Shaping a minibinder against SecB

The target is the preprotein translocase subunit SecB from Microlunatus phosphovorus: MPLSWEIDENLSANVDDEPTFVIDGEYEVRIFQELEDDGGNRKDIAEVSLNVGALYELPDGETGAGTYEEAEVAAFTHTTARLALYPYVRALVADMTVRLGLPGLLLPTMRVQIAAPAETSD

The starting design is a 92-residue minibinder: SSNRLVVSAPFEDDKGSSTVKVAFPTDDIEDLDPSMSREEILEVLKKALAKLKSKKGGSSSRWFLIQFLETLIAYLESGDDDFVVLEIIKSN

Co-folded model of the target and the binder:
């Protein structure tokens, strides 16, 4: 029976009057086997939980709470910070699964999709 | 035709993906298209980064875009595609 897996990601930013952004990433990877012919039952094999963080220094005179809108902070968190954290998450998951006696789980290469302008846009 | 860079980075597993799409306002990265080679894309991104860094003062979204471009360019220049692949797609 091949192993299957799923992952939950929870990224959050700590914004305040400091000249920094602190990004916390919580990751939970669940590894299981799907049982056939039983309505989608599964056998749980392992669960890997980890936290990673990033710290960014803001430009002079700026603070997280005073300068940036909530939507901008969310955009930064889920794009730039996520990209910065992903190699560490990928490496940690592989290492932790090997330490559990499983085949090392290598999370997929992250695709970064950038929307191109429409060709007929005026 | 907005002057925005729309970015998504789906996080895929065996059951599907979780995706947040984010748009950065910018006039400096308007000429990306899906037919470009990796080298062409990298050149566009580097040129945009240089323009953004040369401006005095600025909006909060400019700083965010600079950080994003620096991170992405570093990945693309490493020559190591094990972590990140860049994909230009049409906006729908």
């Amino acid at each position: 029976m091949p192993l299957s897996w799923e992952i939950d990601e929870n990224l959050s930013a700590n914004v305040d009057d400091e000249p920094t952004f602190v990004i916390d990433g919580e990751y939970e990877v669940r590894i299981f086997q799907e049982l056939e012919d039983d309505g989608g039952n599964r056998k749980d094999i392992a669960e890997v939980s980890l936290n990673v963080g990033a710290l960014y220094e803001l430009p002079d005179g700026e603070t997280g709470a005073g300068t940036y809108e909530e939507a901008e902070v969310a955009a930064f968190t889920h794009t730039t910070a996520r990209l910065a954290l992903y190699p560490y998450v990928r490496a940690l998951v592989a290492d932790m699964t090997v330490r559990l006696g499983l085949p090392g789980l290598l999370l997929p290469t992250m695709r970064v999709q950038i929307a191109a302008p429409a060709e007929t846009s005026d | 035709s907005s002057n925005r860079l729309v970015v998504s980075a789906p996080f895929e597993d065996d059951k599907g993906s979780s995706t947040v799409k984010v748009a950065f306002p910018t006039d400096d990265i308007e000429d990306l298209d899906p037919s470009m080679s990796r080298e062409e894309i990298l050149e566009v991104l580097k040129k945009a980064l240089a323009k953004l860094k040369s401006k005095k003062g600025g909006s909060s979204s400019r700083w965010f875009l600079i950080q994003f471009l620096e991170t992405l360019i570093a990945y693309l220049e490493s020559g190591d595609d094990d972590f990140v692949v860049l994909e230009i797609i049409k906006s729908n």

The site combines an exposed SecB strand, Met110 to Ala116, with a helical face bearing Phe76, Thr79, Arg82 and Leu83. The binder pairs its second strand with the former and lays its second helix against the latter. All structures and outcomes here are computed, and none is measured. Each trial mutates the baseline, the best binder so far; residues belong to the binder unless assigned to the target, SecB.

What follows from valine in place of Pro34 and glutamine in place of Trp63? Predicted affinity is far lower, and the starting design remains the baseline. Pro34, in a loop, has no lasting contact, whereas Trp63 reaches from the second helix to target Phe21, Leu58, Pro59 and Phe76. Polar glutamine probably suits that hydrophobic patch poorly, though the variant cannot be placed reliably.

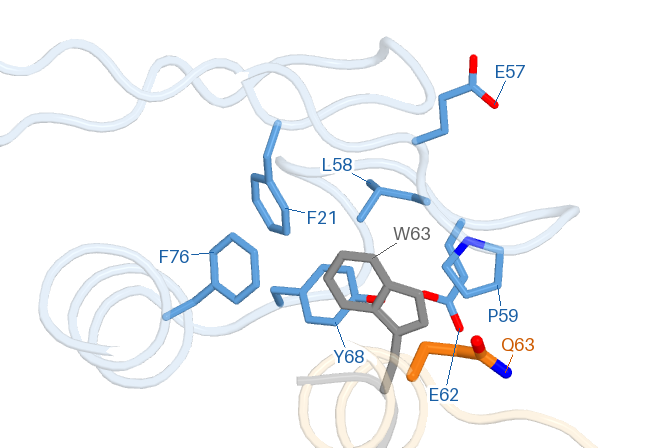
Glutamine (orange) in place of Trp63 (gray), overlaid on the earlier pose, with target residues (blue) including Phe21, Leu58 and Phe76. Dashes in these pictures mark polar contacts in a single prediction; the discussion ignores those that don't recur across predictions.

How does the binder fare with threonine in place of Pro10, methionine in place of Phe83 and histidine in place of Val84? Predicted binding is about the same, so the baseline stands. Position 83 trades packing against target Pro87 and Arg90 for Thr109, and position 84 leaves target Val112. A new backbone hydrogen bond from Thr10 to target Arg111 may help compensate.

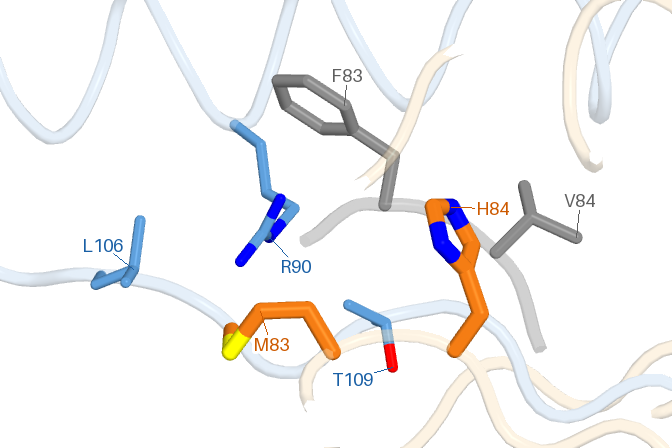
Methionine and histidine in place of Phe83 and Val84, near target Arg90 and Thr109, with the old binder overlaid on the new pose.

What about tyrosine in place of Phe68 and glutamine in place of Asp82? The pair is expected to hurt and is dropped. Phe68 rests against target Thr79, Thr80 and Leu83, where an added hydroxyl may be hard to bury. Asp82 bonds through its backbone to target Arg90 and Thr109. Without a dependable model of the variant complex, either mutation could be responsible.

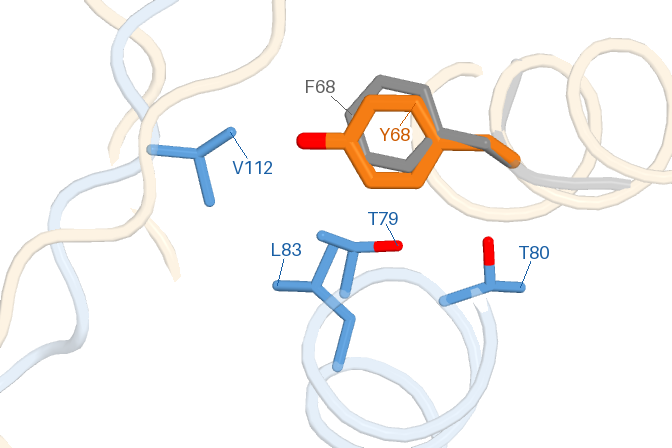
Tyrosine in place of Phe68, near target Thr79, Thr80 and Leu83.

What do isoleucine in place of Ala9 and arginine in place of Lys15 do? These loop mutations are predicted to improve binding, and both enter the baseline. Ile9 keeps alanine's backbone bond to target Arg82 and adds packing against Thr79, Leu83, Met110 and Val112, a largely hydrophobic surface suited to a bigger aliphatic group. Where lysine had no stable partner, Arg15 forms a salt bridge with target Asp8 and bonds to the backbone of Ile7, despite nearing the target's like-charged Arg30. Either gain could matter.

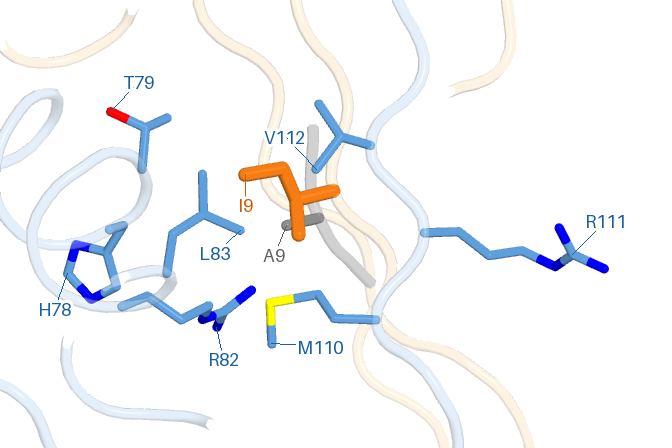
Isoleucine in place of Ala9, near target Thr79, Leu83, Met110 and Val112.

Does anything change with asparagine in place of both Asp31 and Ser91? Predicted affinity holds about level, and neither is kept. Position 31 loses a faint contact with target Pro117, while position 91 goes from grazing the target to hydrogen bonding with its Ala116 backbone. Both loop positions appear peripheral here.

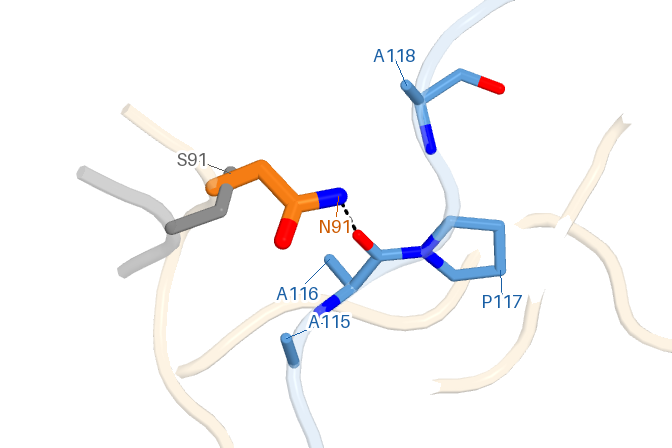
Asparagine in place of Ser91, beside target Ala115 to Ala118.

What comes of isoleucine in place of Leu5, glutamine in place of Arg15 and methionine in place of Phe68? This variant is predicted to bind worse and is set aside. Position 5 stops packing against target Ile114, neutral Gln15 loses the salt bridge to target Asp8, and Met68 merely brushes target Thr80 where the ring covered Thr79 and Leu83. The binder also shifts, so the cost may be shared.

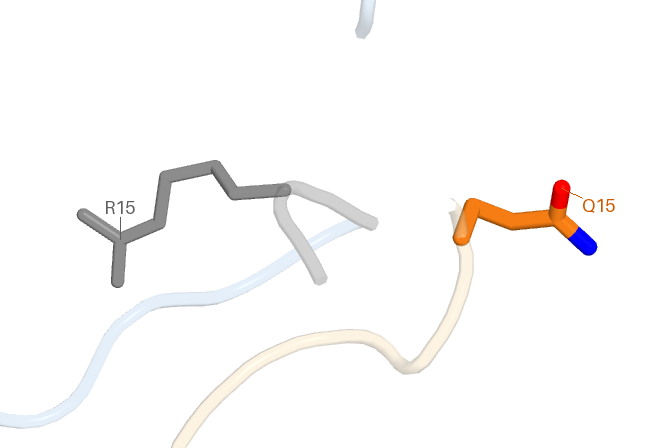
Glutamine in place of Arg15, with the old binder overlaid on the new pose and no target residue near enough to draw.

How about arginine in place of Ser8 and methionine in place of Glu87? They are predicted to impair binding severely, leaving the baseline unchanged. Both original residues make backbone bonds to the target strand, and Glu87 adds a salt bridge to target Arg111. Methionine cannot supply that charge, and Arg8 might repel the same arginine, but the variant's placement is too uncertain to confirm this.

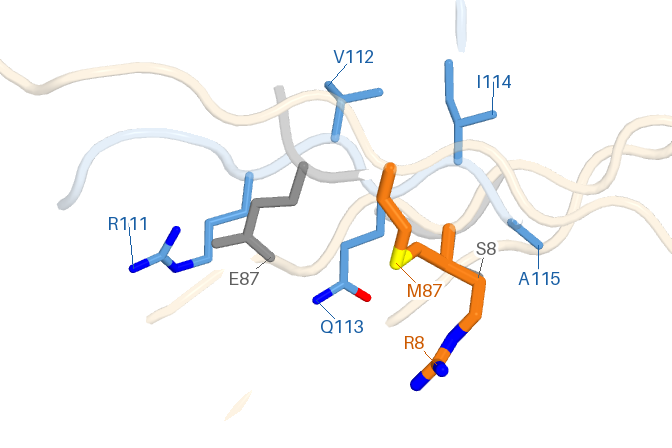
Arginine and methionine in place of Ser8 and Glu87, overlaid on the earlier pose beside target Arg111 to Ala115.

What happens with glycine in place of Asp13 and leucine in place of both Phe68 and Ser91? Predicted affinity is much lower, and all are discarded. No trustworthy pose emerges. Asp13 had lain against target Trp5, Glu6 and Ile7, so glycine may loosen that loop, while leucine may fill Phe68's space beside target Thr79 and Leu83 less well. Ser91 had little contact to lose.

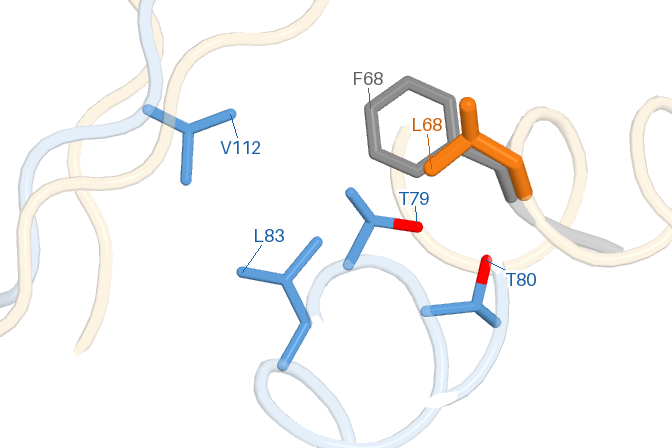
Leucine in place of Phe68, near target Thr79, Leu83 and Val112.

Where do glutamate in place of Val7 and isoleucine in place of Tyr75 lead? The design is predicted to bind better and becomes the baseline. On the second helix, Ile75 retains packing with target Leu83 but gives up tyrosine's hydrogen bond there and its contact with target Pro87. Position 7 touches only lightly before and after. These local changes do not explain the gain, which may come from a shift in pose that moves Ser8 from target Gln113 to His78 and Arg82.

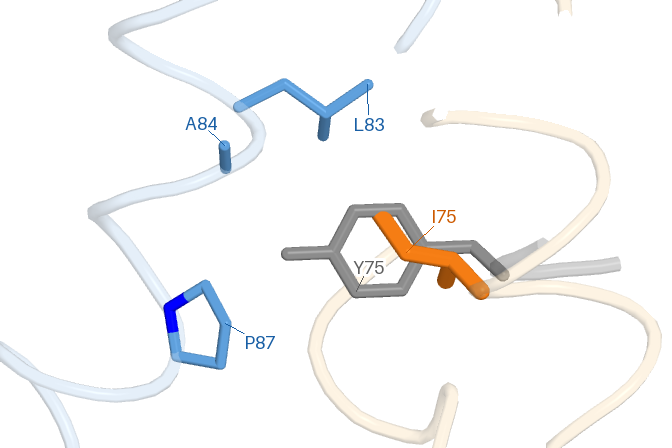
Isoleucine in place of Tyr75, near target Leu83, Ala84 and Pro87.

What is the effect of tyrosine in place of Val20 and isoleucine in place of Phe24? Together they are expected to hurt, so the baseline stays. The binder's first strand now pairs with the target strand, setting Val20 against target Thr79 and Met110. Tyrosine keeps the pairing but swaps Thr79 for Arg82, perhaps for lack of room. Ile24 still meets target Ile114 but loses a backbone bond to Ala115.

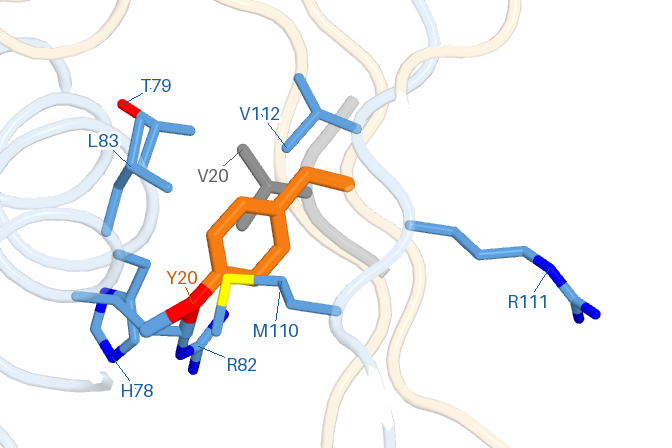
Tyrosine in place of Val20, near target Thr79, Arg82 and Met110.

And leucine in place of Lys21, with proline in place of Ser91? Predicted affinity is lower, and neither is retained. Leu21 lies against target Gln113 just as lysine does. Ser91, however, now makes backbone bonds to target Ala116 and Ala118, and proline only packs there. Its lack of an amide hydrogen is a plausible cause.

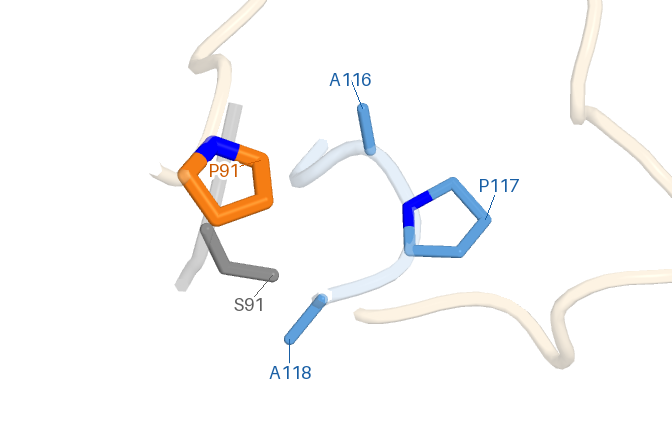
Proline in place of Ser91, beside target Ala116 to Ala118.

What results from leucine in place of Gly16, valine in place of Ser60 and serine in place of Val85? The combination is expected to help and is carried forward. On the second helix, Val60 exchanges a hydrogen bond to target Glu72 for packing against Glu62, while staying on Tyr68. Ser85 loses packing with target Thr109 but preserves the backbone pairing with Met110 and Val112, which needs no particular side chain. Position 16 remains marginal. Phe68 and Thr71 gain contacts with target Thr79 and Thr80, suggesting a better seated helix, though no single mutation can be credited.

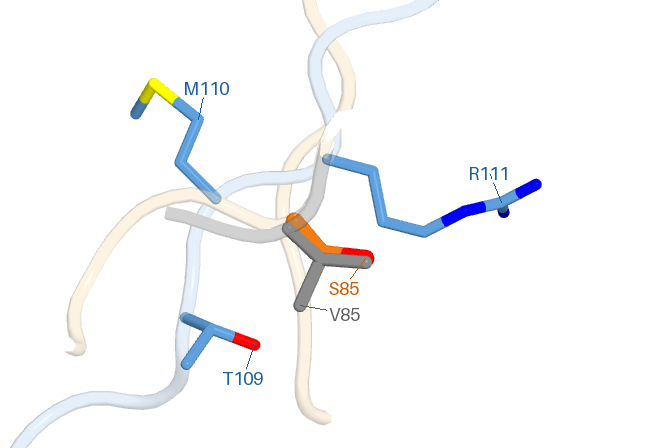
Serine in place of Val85, beside target Thr109 to Arg111.

How do phenylalanine in place of Trp63 and glycine in place of Phe83 compare with this baseline? The variant is predicted to bind far worse and is dropped. The smaller ring at 63 still reaches target Leu58 and Pro59 but loses Phe21, Tyr56 and Phe76. Gly83 keeps its backbone bond but has nothing to lay against target Tyr86, Pro87 and Arg90. Lost packing at either site could explain the fall.

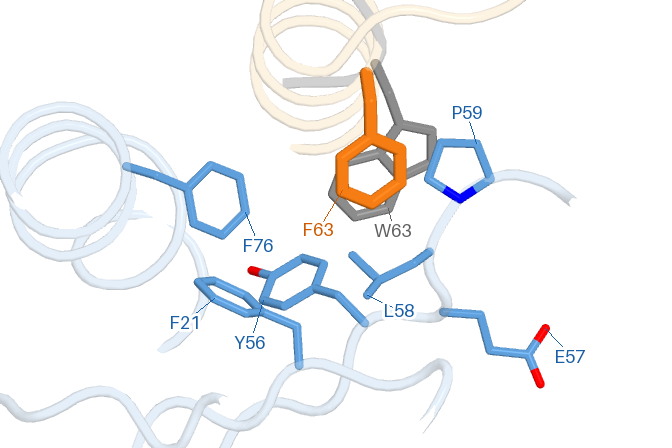
Phenylalanine in place of Trp63, near target Phe21, Tyr56, Leu58 and Phe76.

What of tyrosine in place of Phe83 and glutamate in place of Ile88? Predicted affinity is far lower, so the baseline holds. Tyr83 keeps most of phenylalanine's contacts, losing target Tyr86. On the second strand, Glu88 hardly reaches target Ile114, against which isoleucine had packed. A charge beside this hydrophobic side chain is probably costly, although the trial does not isolate it.

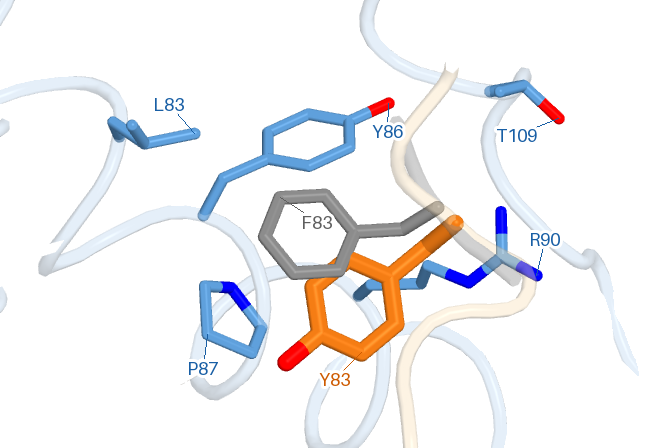
Tyrosine in place of Phe83, near target Tyr86, Pro87 and Arg90.

How does the design respond to valine in place of Trp63 and methionine in place of Ile89? The pair is predicted to impair binding greatly and is rejected. Met89 preserves isoleucine's strand pairing and its contact with target Gln113. Of tryptophan's partners, Val63 retains only target Pro59, and the binder shifts, making the missing ring the likelier cause.

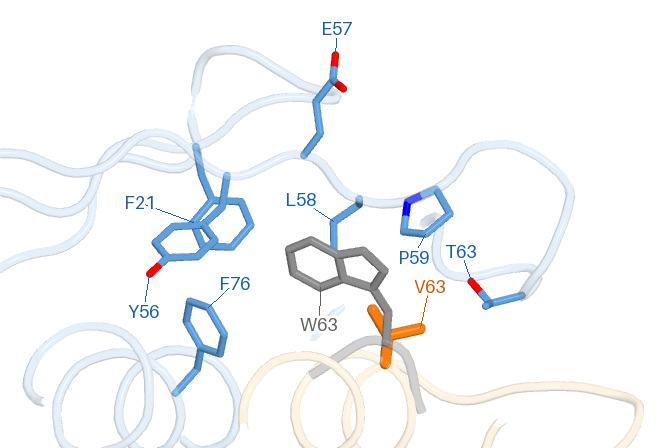
Valine in place of Trp63, near target Phe21, Pro59 and Phe76.

What changes with lysine in place of Arg4 and asparagine in place of Leu16? Predicted binding is essentially unaltered, as is the baseline. Arg4 forms salt bridges from its loop to target Glu69 and Glu72; lysine keeps the first, which may suffice. Asn16 gives up only glancing contacts with target Trp5 and Pro108.

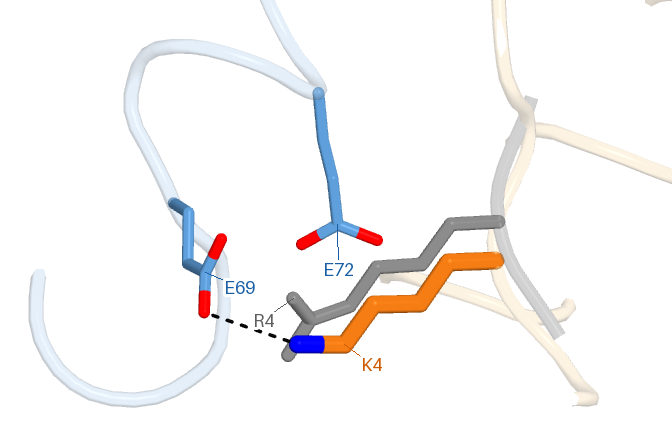
Lysine in place of Arg4, near target Glu69 and Glu72.

What do valine in place of Arg15, aspartate in place of Glu87 and tyrosine in place of Asn92 bring? They are expected to hurt and are not adopted. Positions 15 and 92 only skim the target in either design. Asp87 keeps the salt bridge to target Arg111 but loses the hydrogen bond to Gln113, so glutamate's extra reach may matter.

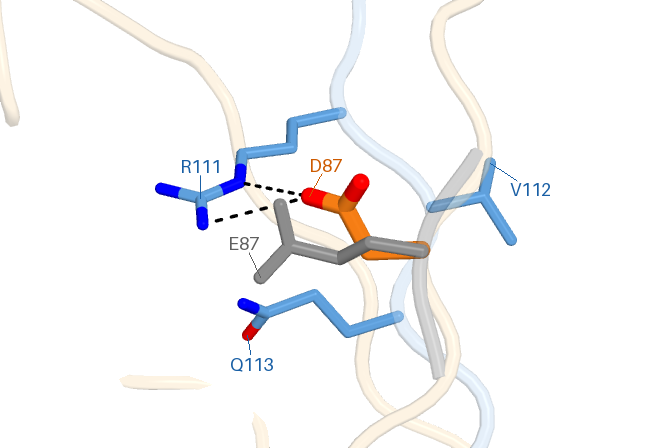
Aspartate in place of Glu87, beside target Arg111 to Gln113.

How do phenylalanine in place of Leu72 and arginine in place of Lys90 fare? Predicted affinity is lower, and the baseline remains. From the second helix, Phe72 keeps leucine's contact with target Val112 and adds Ile114, while position 90 stays peripheral. Leu86 loses its own contact with target Val112, suggesting that the larger ring crowds the second strand.

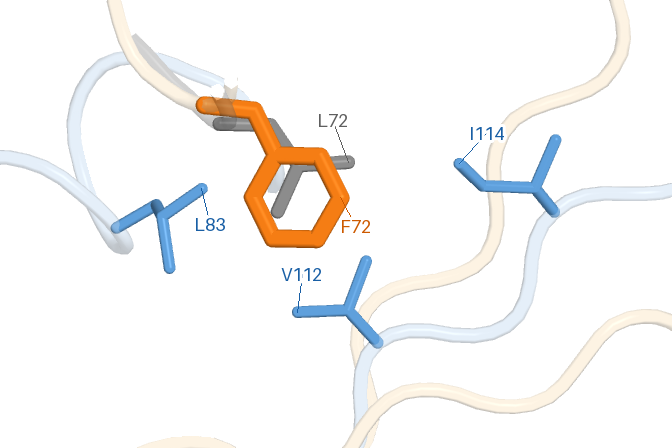
Phenylalanine in place of Leu72, near target Leu83, Val112 and Ile114.

The best design carries Glu7, Ile9, Arg15, Leu16, Val60, Ile75 and Ser85, and is predicted to bind far better than the start: SSNRLVESIPFEDDRLSSTVKVAFPTDDIEDLDPSMSREEILEVLKKALAKLKSKKGGSVSRWFLIQFLETLIAILESGDDDFVSLEIIKSN

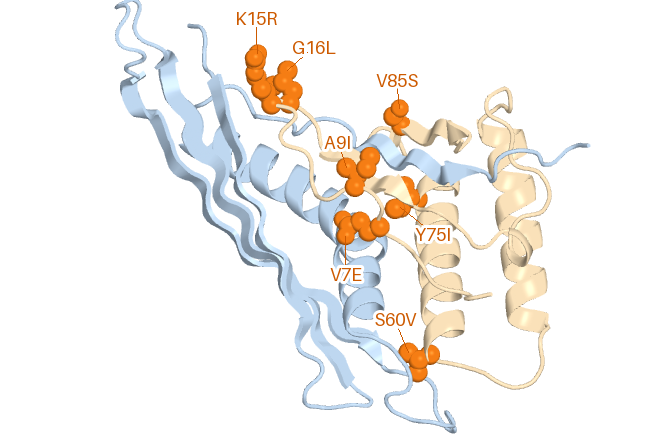
The final complex, with the target pale blue, the binder pale orange and side chains that differ from the start as orange spheres.

The predictions favor a binder that pairs with SecB's exposed strand through two backbone segments, Ser18 to Val22 and Phe83 to Ser91. Along them, they favor compact hydrophobic side chains at 20 and 88, and glutamate at 87 to reach both target Arg111 and Gln113. Position 85 accepts serine. Phenylalanine at 83 covers target Tyr86, Pro87 and Arg90, though methionine is tolerated in one combination.

On the helical face, the preferred arrangement has tryptophan at 63 spanning the hydrophobic patch, phenylalanine at 68 against target Leu83, and aliphatic residues at 60, 72 and 75. Phe64, never varied, also covers target Phe76, and a positive charge at 4 complements target Glu69. Because the mutations come in groups, the cautions are inferences: avoid shrinking Trp63, replacing Phe68, adding bulk at 20 or 72, shortening or neutralizing Glu87, placing charge against target Ile114, or putting proline where the backbone must donate a hydrogen bond.